The binder covers a patch of short helical stretches and neighboring loops on an HTH arsR-type domain-containing protein from Actinomycetes. All structures and outcomes here come from computer prediction, and none has been measured experimentally.

Target sequence: MNSEELLALLSAVGHAQRLRVIGELADGRLYVSELARRLGMSRPLLYMHLDRLEKAGLVVGRLELSEDGKALKYFELAPFELKLNVATVLAALQEDRSGAAPSEETGDVGGAVEPPSAKGPNDPRGTRT

Starting binder, a nanobody: QVQLVESGGGSVQAGGSLRLSCAASGNTDSIEIMGWFRQAPGKEREGVAALLTDTGSTYYADSVKGRFTVSLDNAKNTVYLQMNSLKPEDTALYYCAAVLRYGPPPSGKGGGMDYWGQGTQVTVSA

Residues are numbered sequentially along each chain, not by an antibody scheme. Each step mutates the baseline, the best binder so far, and is compared with it. Headings name binder residues.

## Step 1: Ile33 and Asp54

In CDR1, Ile33 rests against target Leu45 and Met48; in CDR2, Asp54 forms a salt bridge with target Arg52. What follows from Ile33 to Asp together with Asp54 to Trp?

The pair is predicted to diminish binding, and no reliable pose emerges. Placing a charge against hydrophobic side chains and removing a salt bridge could each be costly.

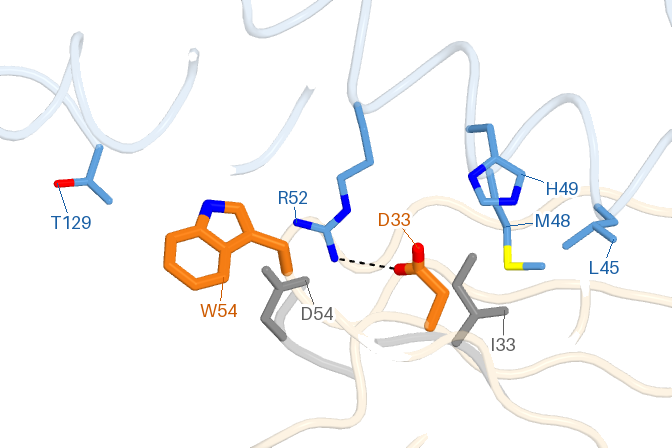
Ile33 to Asp and Asp54 to Trp near target Leu45, Met48 and Arg52, with old side chains gray, new ones orange and target residues blue. Here and below, any dashes link polar atoms that lie close in one sampled model; the description keeps to bonds found in a majority of the models.

## Step 2: Glu32

Glu32 in CDR1 makes salt bridges with target Arg18 and Arg52. How does Glu32 to His fare?

The modelled interface deteriorates, leaving the binder's placement uncertain. Histidine is mostly neutral and probably cannot replace a carboxylate between two arginines.

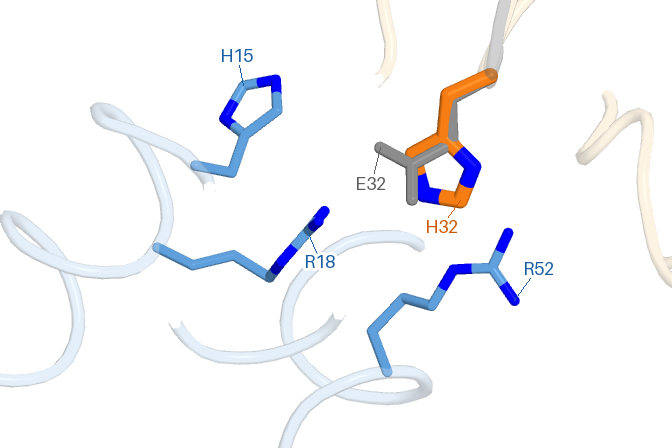
Glu32 to His, overlaid on the earlier pose, near target Arg18 and Arg52.

## Step 3: Glu32

What does Glu32 to Arg do beside the same target partners, Arg18 and Arg52?

It is computed to be unfavorable, with no trustworthy pose. Reversing the charge likely turns attraction into repulsion.

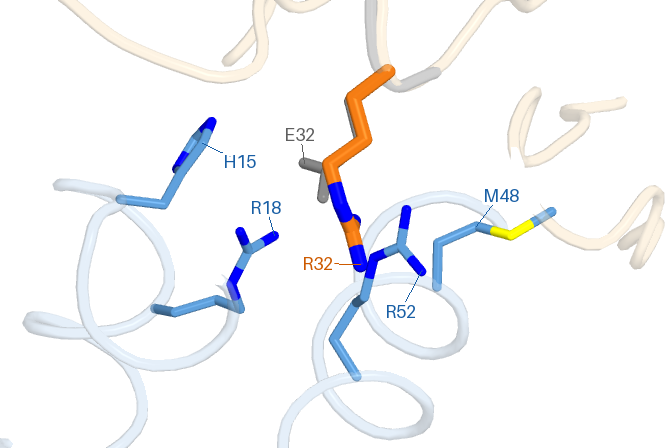
Glu32 to Arg, overlaid on the earlier pose, near target Arg18 and Arg52.

## Step 4: Tyr59 and Gly111

Tyr59 in CDR2 lies against target Pro44, Tyr47 and Met48, while Gly111 in CDR3 grazes target Gly40, Met41 and Leu45. What about Tyr59 to Phe with Gly111 to Leu?

The combination is predicted to be damaging, and the docking becomes uncertain. The lost hydroxyl or the added bulk in CDR3 could be responsible.

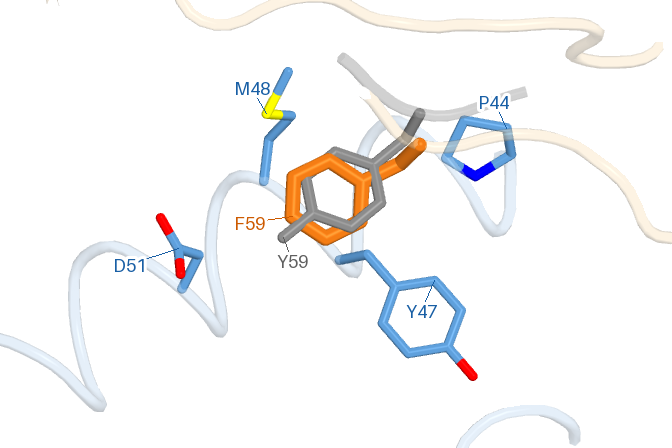
Tyr59 to Phe near target Pro44, Tyr47 and Met48.

## Step 5: Leu100

The backbone of CDR3 residue Leu100 hydrogen-bonds to target His15. What is the effect of Leu100 to Asn?

This mutation is predicted to boost binding greatly, and it enters the baseline. Asn100 makes the same backbone bond, so its contacts do not explain the gain.

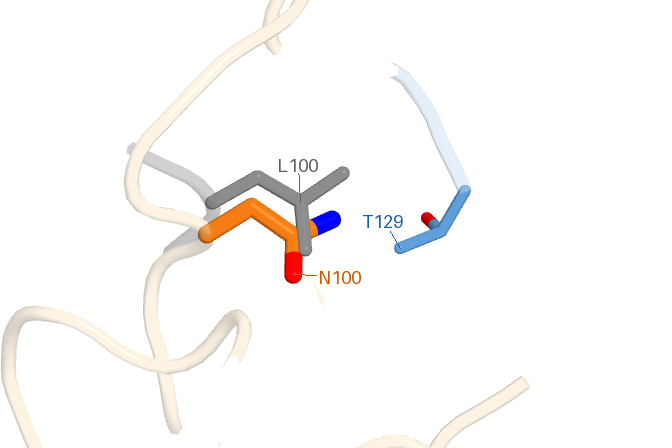
Leu100 to Asn with target Thr129.

## Step 6: Thr55

Thr55 in CDR2 has no consistent contact with the target. How does the design respond to Thr55 to Ser?

The modelled interface deteriorates sharply, and no dependable pose remains. No lost contact accounts for this, though an effect on loop shape is possible.

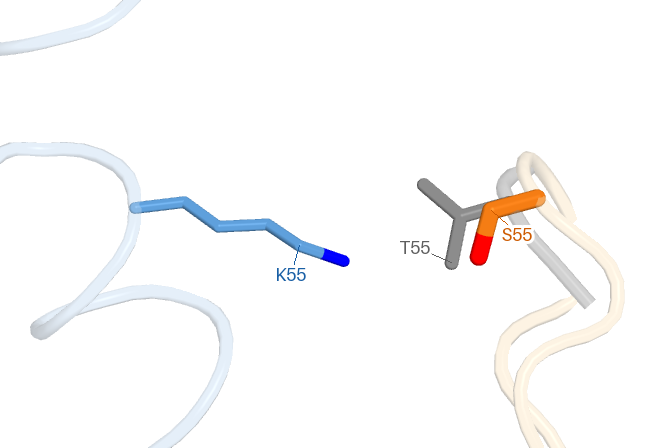
Thr55 to Ser near target Lys55.

## Step 7: Leu51 and Leu52

In CDR2, Leu51 brushes target Met48, and Leu52 sits against target Met48 and Asp51. What comes of Leu51 to Ser plus Leu52 to Tyr?

Together they are computed to be highly unfavorable, and the complex is poorly defined. Serine may weaken the loop's support, or tyrosine may crowd target Met48.

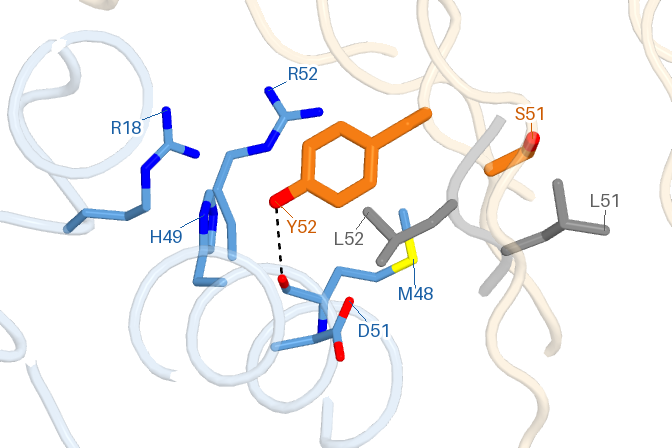
Leu51 to Ser and Leu52 to Tyr near target Met48, Asp51 and Arg52.

## Step 8: Tyr59

Tyr59 now hydrogen-bonds to target Arg43 and leans on that residue, Pro44 and Tyr47. What happens with Tyr59 to Leu?

Binding is predicted to diminish greatly, with no credible pose. Leucine has neither a flat ring nor a polar group, and this surface may need one or both.

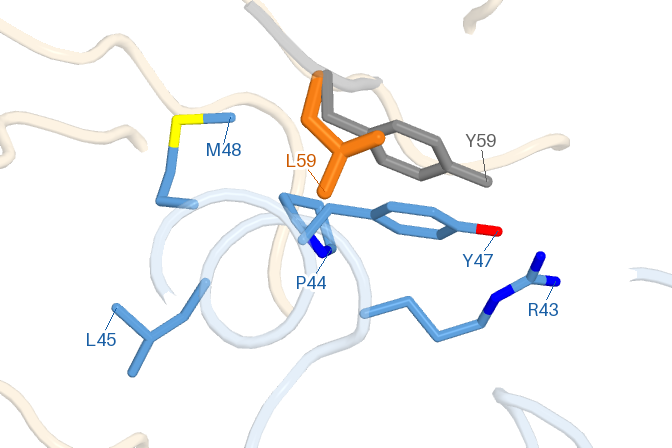
Tyr59 to Leu, overlaid on the earlier pose, near target Arg43, Pro44 and Tyr47.

## Step 9: Ser107 and Asp114

Neither Ser107 nor Asp114, both in CDR3, touches the target consistently. What do Ser107 to Pro and Asp114 to His bring?

The modelled interface improves, and both join the baseline. The new residues also lack steady contacts, but binder Ser57 gains a hydrogen bond to target Asp51, and the binder's Gly112 backbone gains one to target Gln17. The effect seems indirect, perhaps through CDR3 shape, and cannot be assigned to either mutation.

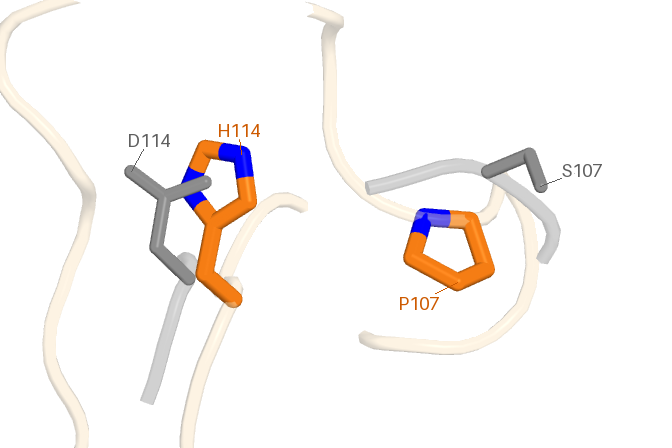
Ser107 to Pro and Asp114 to His, with no target residue close enough to draw.

## Step 10: Glu32 and Ser57

Glu32 bridges target Arg18 and Arg52, and Ser57 in CDR2 hydrogen-bonds to target Asp51 and Lys55. How do Glu32 to Asp and Ser57 to Met fare together?

They are predicted to be severely damaging. Asp32 hydrogen-bonds to target His15 in place of the salt bridges, and Met57 only skims serine's former partners. Binder Tyr59 shifts from target Arg43 toward Met48 and Asp51, while binder Asn100 and Met113 lose their holds on target His15 and Leu45. Aspartate may be too short for the arginines, though methionine could share the blame.

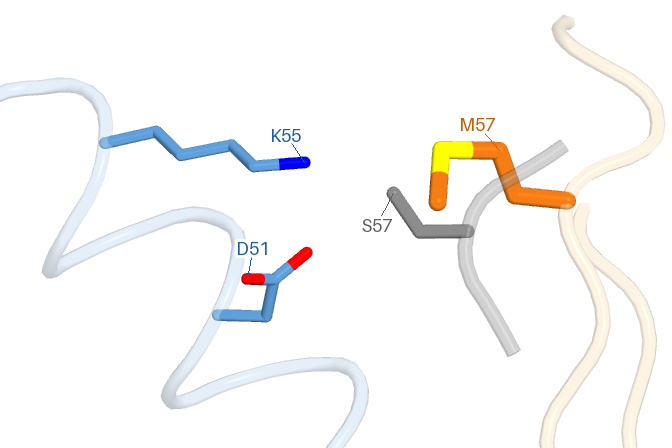
Ser57 to Met near target Asp51 and Lys55.

## Step 11: Gly112

Gly112 in CDR3 hydrogen-bonds through its backbone to target Gln17. What does Gly112 to Pro do?

The computed effect is strongly unfavorable, and the binder has no convincing placement. Proline restricts the backbone and lacks an amide hydrogen, either of which could disrupt that bond.

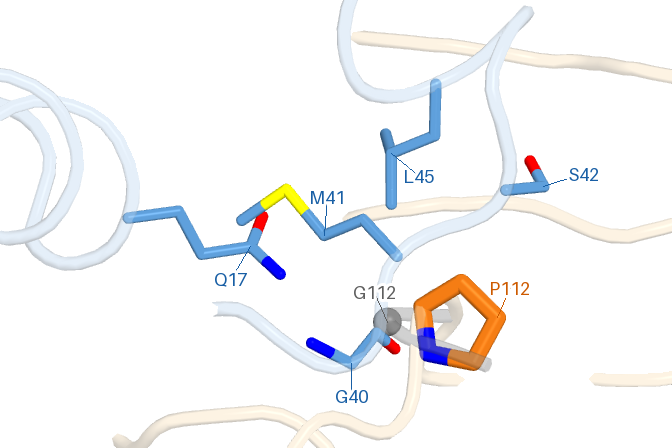
Gly112 to Pro, overlaid on the earlier pose, near target Gln17, Ser42 and Leu45.

## Step 12: Tyr102 and Pro106

In CDR3, Tyr102 grazes target Gly14 and Pro106 rests on target Gln17. What results from Tyr102 to Phe with Pro106 to Asp?

The pair is predicted to be tolerated, with essentially no change, so the baseline stays. Phe102 has no lasting contact, and Asp106 just reaches target Arg20. Binder Pro105 and Gly111 gain backbone hydrogen bonds to target Arg20 and Ser42, respectively, and binder Arg101 moves away from the like-charged target Arg52. Gains and losses may cancel.

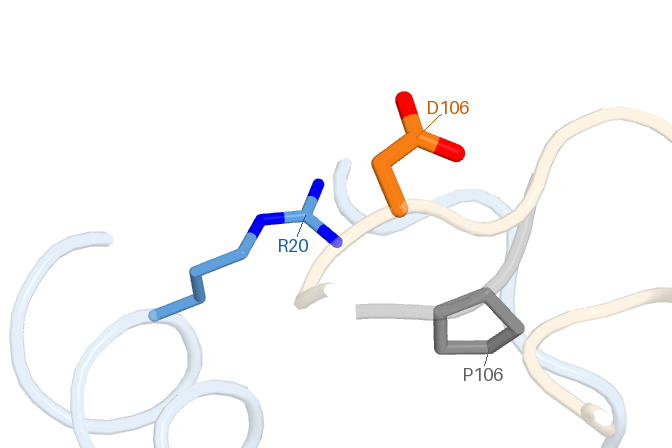
Pro106 to Asp near target Arg20, with the old binder overlaid on the new pose.

## Step 13: Thr58 and Tyr59

Thr58 in CDR2 lightly touches target Met48, and Tyr59 lies against target Arg43, Pro44 and Tyr47. What happens when Thr58 to Ser accompanies Tyr59 to Leu?

The modelled interface deteriorates badly, and the pose is unresolved. Leu59 alone did much the same in step 8, so losing the ring may be explanation enough.

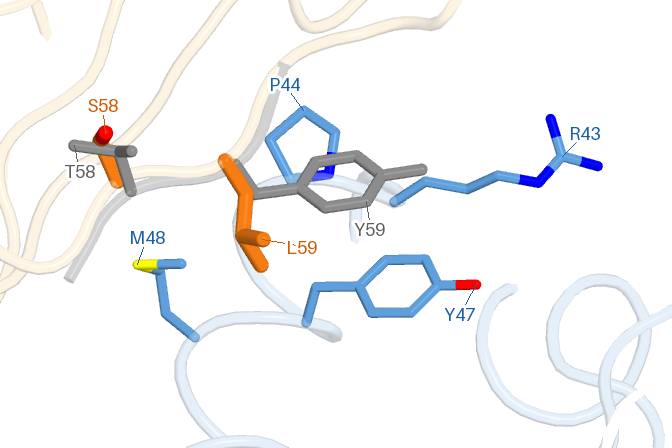
Thr58 to Ser and Tyr59 to Leu, overlaid on the earlier pose, near target Pro44, Tyr47 and Met48.

## Step 14: Glu32

Glu32 still pairs with target Arg18 and Arg52. What is the outcome of Glu32 to Leu?

A steep drop in binding is predicted, without a reliable pose. Leucine cannot form salt bridges, and all the replacements tried here suggest a need for both negative charge and reach.

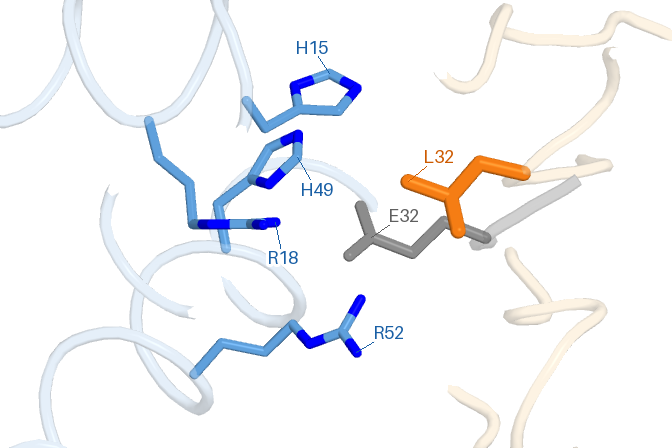
Glu32 to Leu near target Arg18 and Arg52.

## Step 15: Thr55, Val99, Asn100 and Gly110

Thr55 now brushes target Arg52. In CDR3, Val99 skims target His15, Gln17 and Leu45, Asn100 keeps its backbone bond to His15, and Gly110 has no regular partner. What follows from Thr55 to Ser, Val99 to Glu, Asn100 to Pro and Gly110 to Leu?

The set is computed to be very unfavorable. Glu99 hydrogen-bonds to target His15, but Pro100 loses the backbone bond; Ser55 grazes target Lys55, and Leu110 finds no steady partner. Binder Phe37, Ser57 and Tyr59 lose contacts with target Ser42, Asp51 and Arg43, respectively, although Tyr59 gains target Met48. Proline is a plausible cause, but no mutation is isolated.

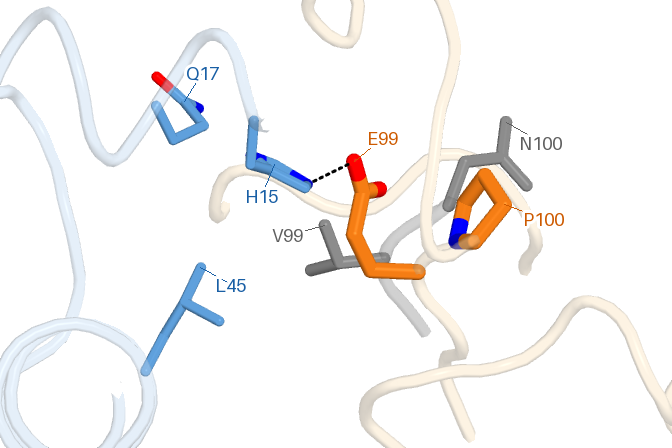
Val99 to Glu and Asn100 to Pro near target His15, Gln17 and Leu45.

## Step 16: Val99 and Gly111

Val99 lightly contacts target His15, Gln17 and Leu45, as Gly111 does target Gly40, Met41, Ser42 and Leu45. What about Val99 to Ala with Gly111 to Thr?

They are predicted to diminish binding markedly, leaving the docking in doubt. As in step 4, a side chain at binder position 111 may not fit, but both steps include a second mutation.

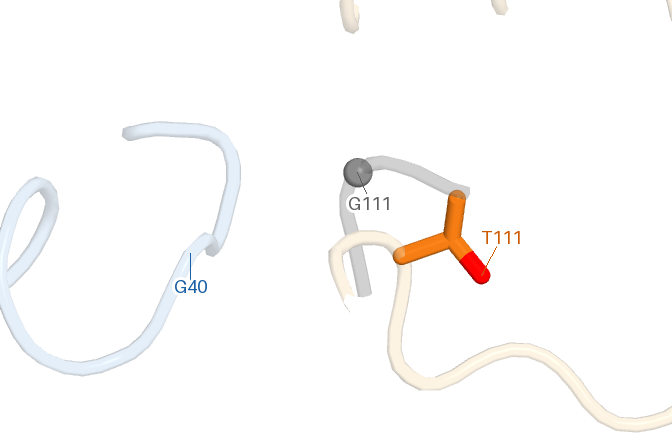
Gly111 to Thr near target Gly40.

## Step 17: Thr55, Ser57, Tyr59 and Asn100

On the target, Thr55 brushes Arg52, Ser57 hydrogen-bonds to Asp51 and Lys55, Tyr59 covers Arg43, Pro44 and Tyr47, and the Asn100 backbone bonds to His15. How do Thr55 to Ser, Ser57 to Phe, Tyr59 to His and Asn100 to Leu fare?

The combination is predicted to be advantageous and becomes the baseline. Phe57 settles against target Met48 and Asp51, and binder Leu52 also gains contact with that aspartate. His59 keeps a ring against target Pro44 and Tyr47, Leu100 retains the backbone bond, and Ser55 has no steady contact.

Added packing in CDR2 may explain the gain, though no single mutation can be credited. Ser55 was damaging in step 6 and Leu100 reverses step 5, so their effects either depend on context or are outweighed here.

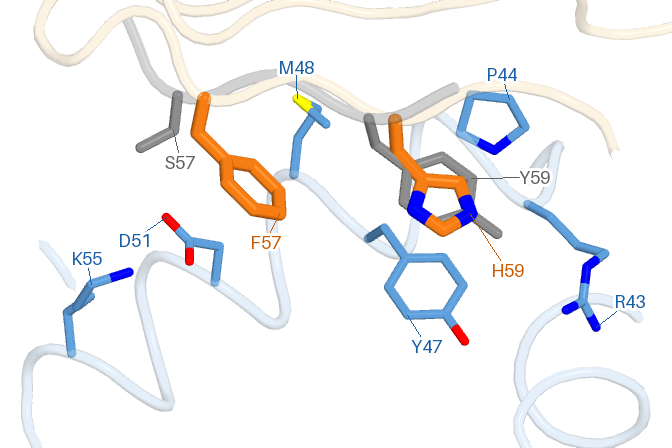
Ser57 to Phe and Tyr59 to His near target Pro44, Tyr47, Met48 and Asp51.

## Step 18: Thr58 and Val99

Thr58 grazes target Met48, and Val99 skims target His15, Gln17 and Leu45. What do Thr58 to Ile and Val99 to Tyr do?

The modelled interface deteriorates, so neither is kept. Ile58 still only grazes target Met48. Tyr99 presses against target His15, Gln17 and His49, and binder Arg101 gains a backbone bond to His15, but framework Phe37 loses target Ser42. The larger ring may displace the binder despite adding contacts.

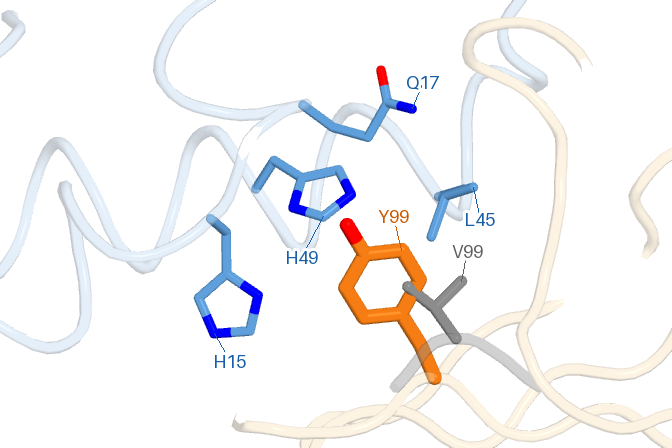
Val99 to Tyr near target His15, Gln17, Leu45 and His49.

## What the target wants

The best design comes from step 17. It has a confidently modelled interface and is predicted to bind far better than the start, differing by Thr55 to Ser, Ser57 to Phe, Tyr59 to His, Ser107 to Pro and Asp114 to His.

Final sequence: QVQLVESGGGSVQAGGSLRLSCAASGNTDSIEIMGWFRQAPGKEREGVAALLTDSGFTHYADSVKGRFTVSLDNAKNTVYLQMNSLKPEDTALYYCAAVLRYGPPPPGKGGGMHYWGQGTQVTVSA

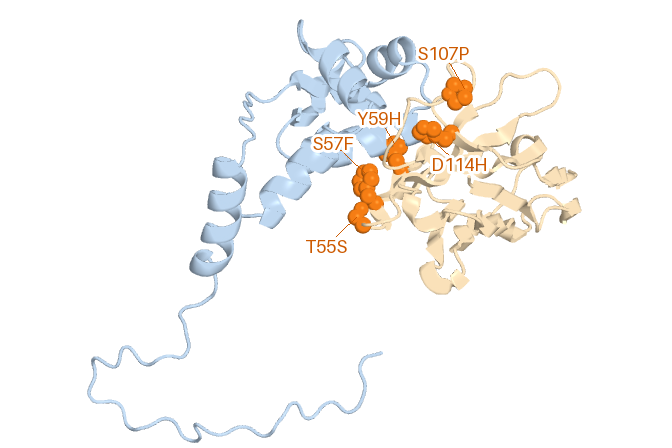
The final complex, with the target pale blue, the binder pale orange and side chains that differ from the start as orange spheres.

The predictions favor acidic side chains facing the target's arginines: Glu32 for Arg18 and Arg52, and Asp54 for Arg52. They favor hydrophobic cover over target Pro44, Leu45 and Met48, supplied by binder Ile33, Ala50, Leu52, Phe57 and Met113, and a polar ring, tyrosine or histidine, at binder position 59 against target Pro44 and Tyr47. In CDR3, they favor backbone hydrogen bonds from position 100 (leucine or asparagine) to target His15 and from Gly112 to target Gln17.

The clearest things to avoid in the binder are replacing Glu32, leucine at 59 and proline at 112. Proline at 100, side chains at 111 and replacements of Val99 also look unfavorable in the models, though each was tried only alongside other mutations.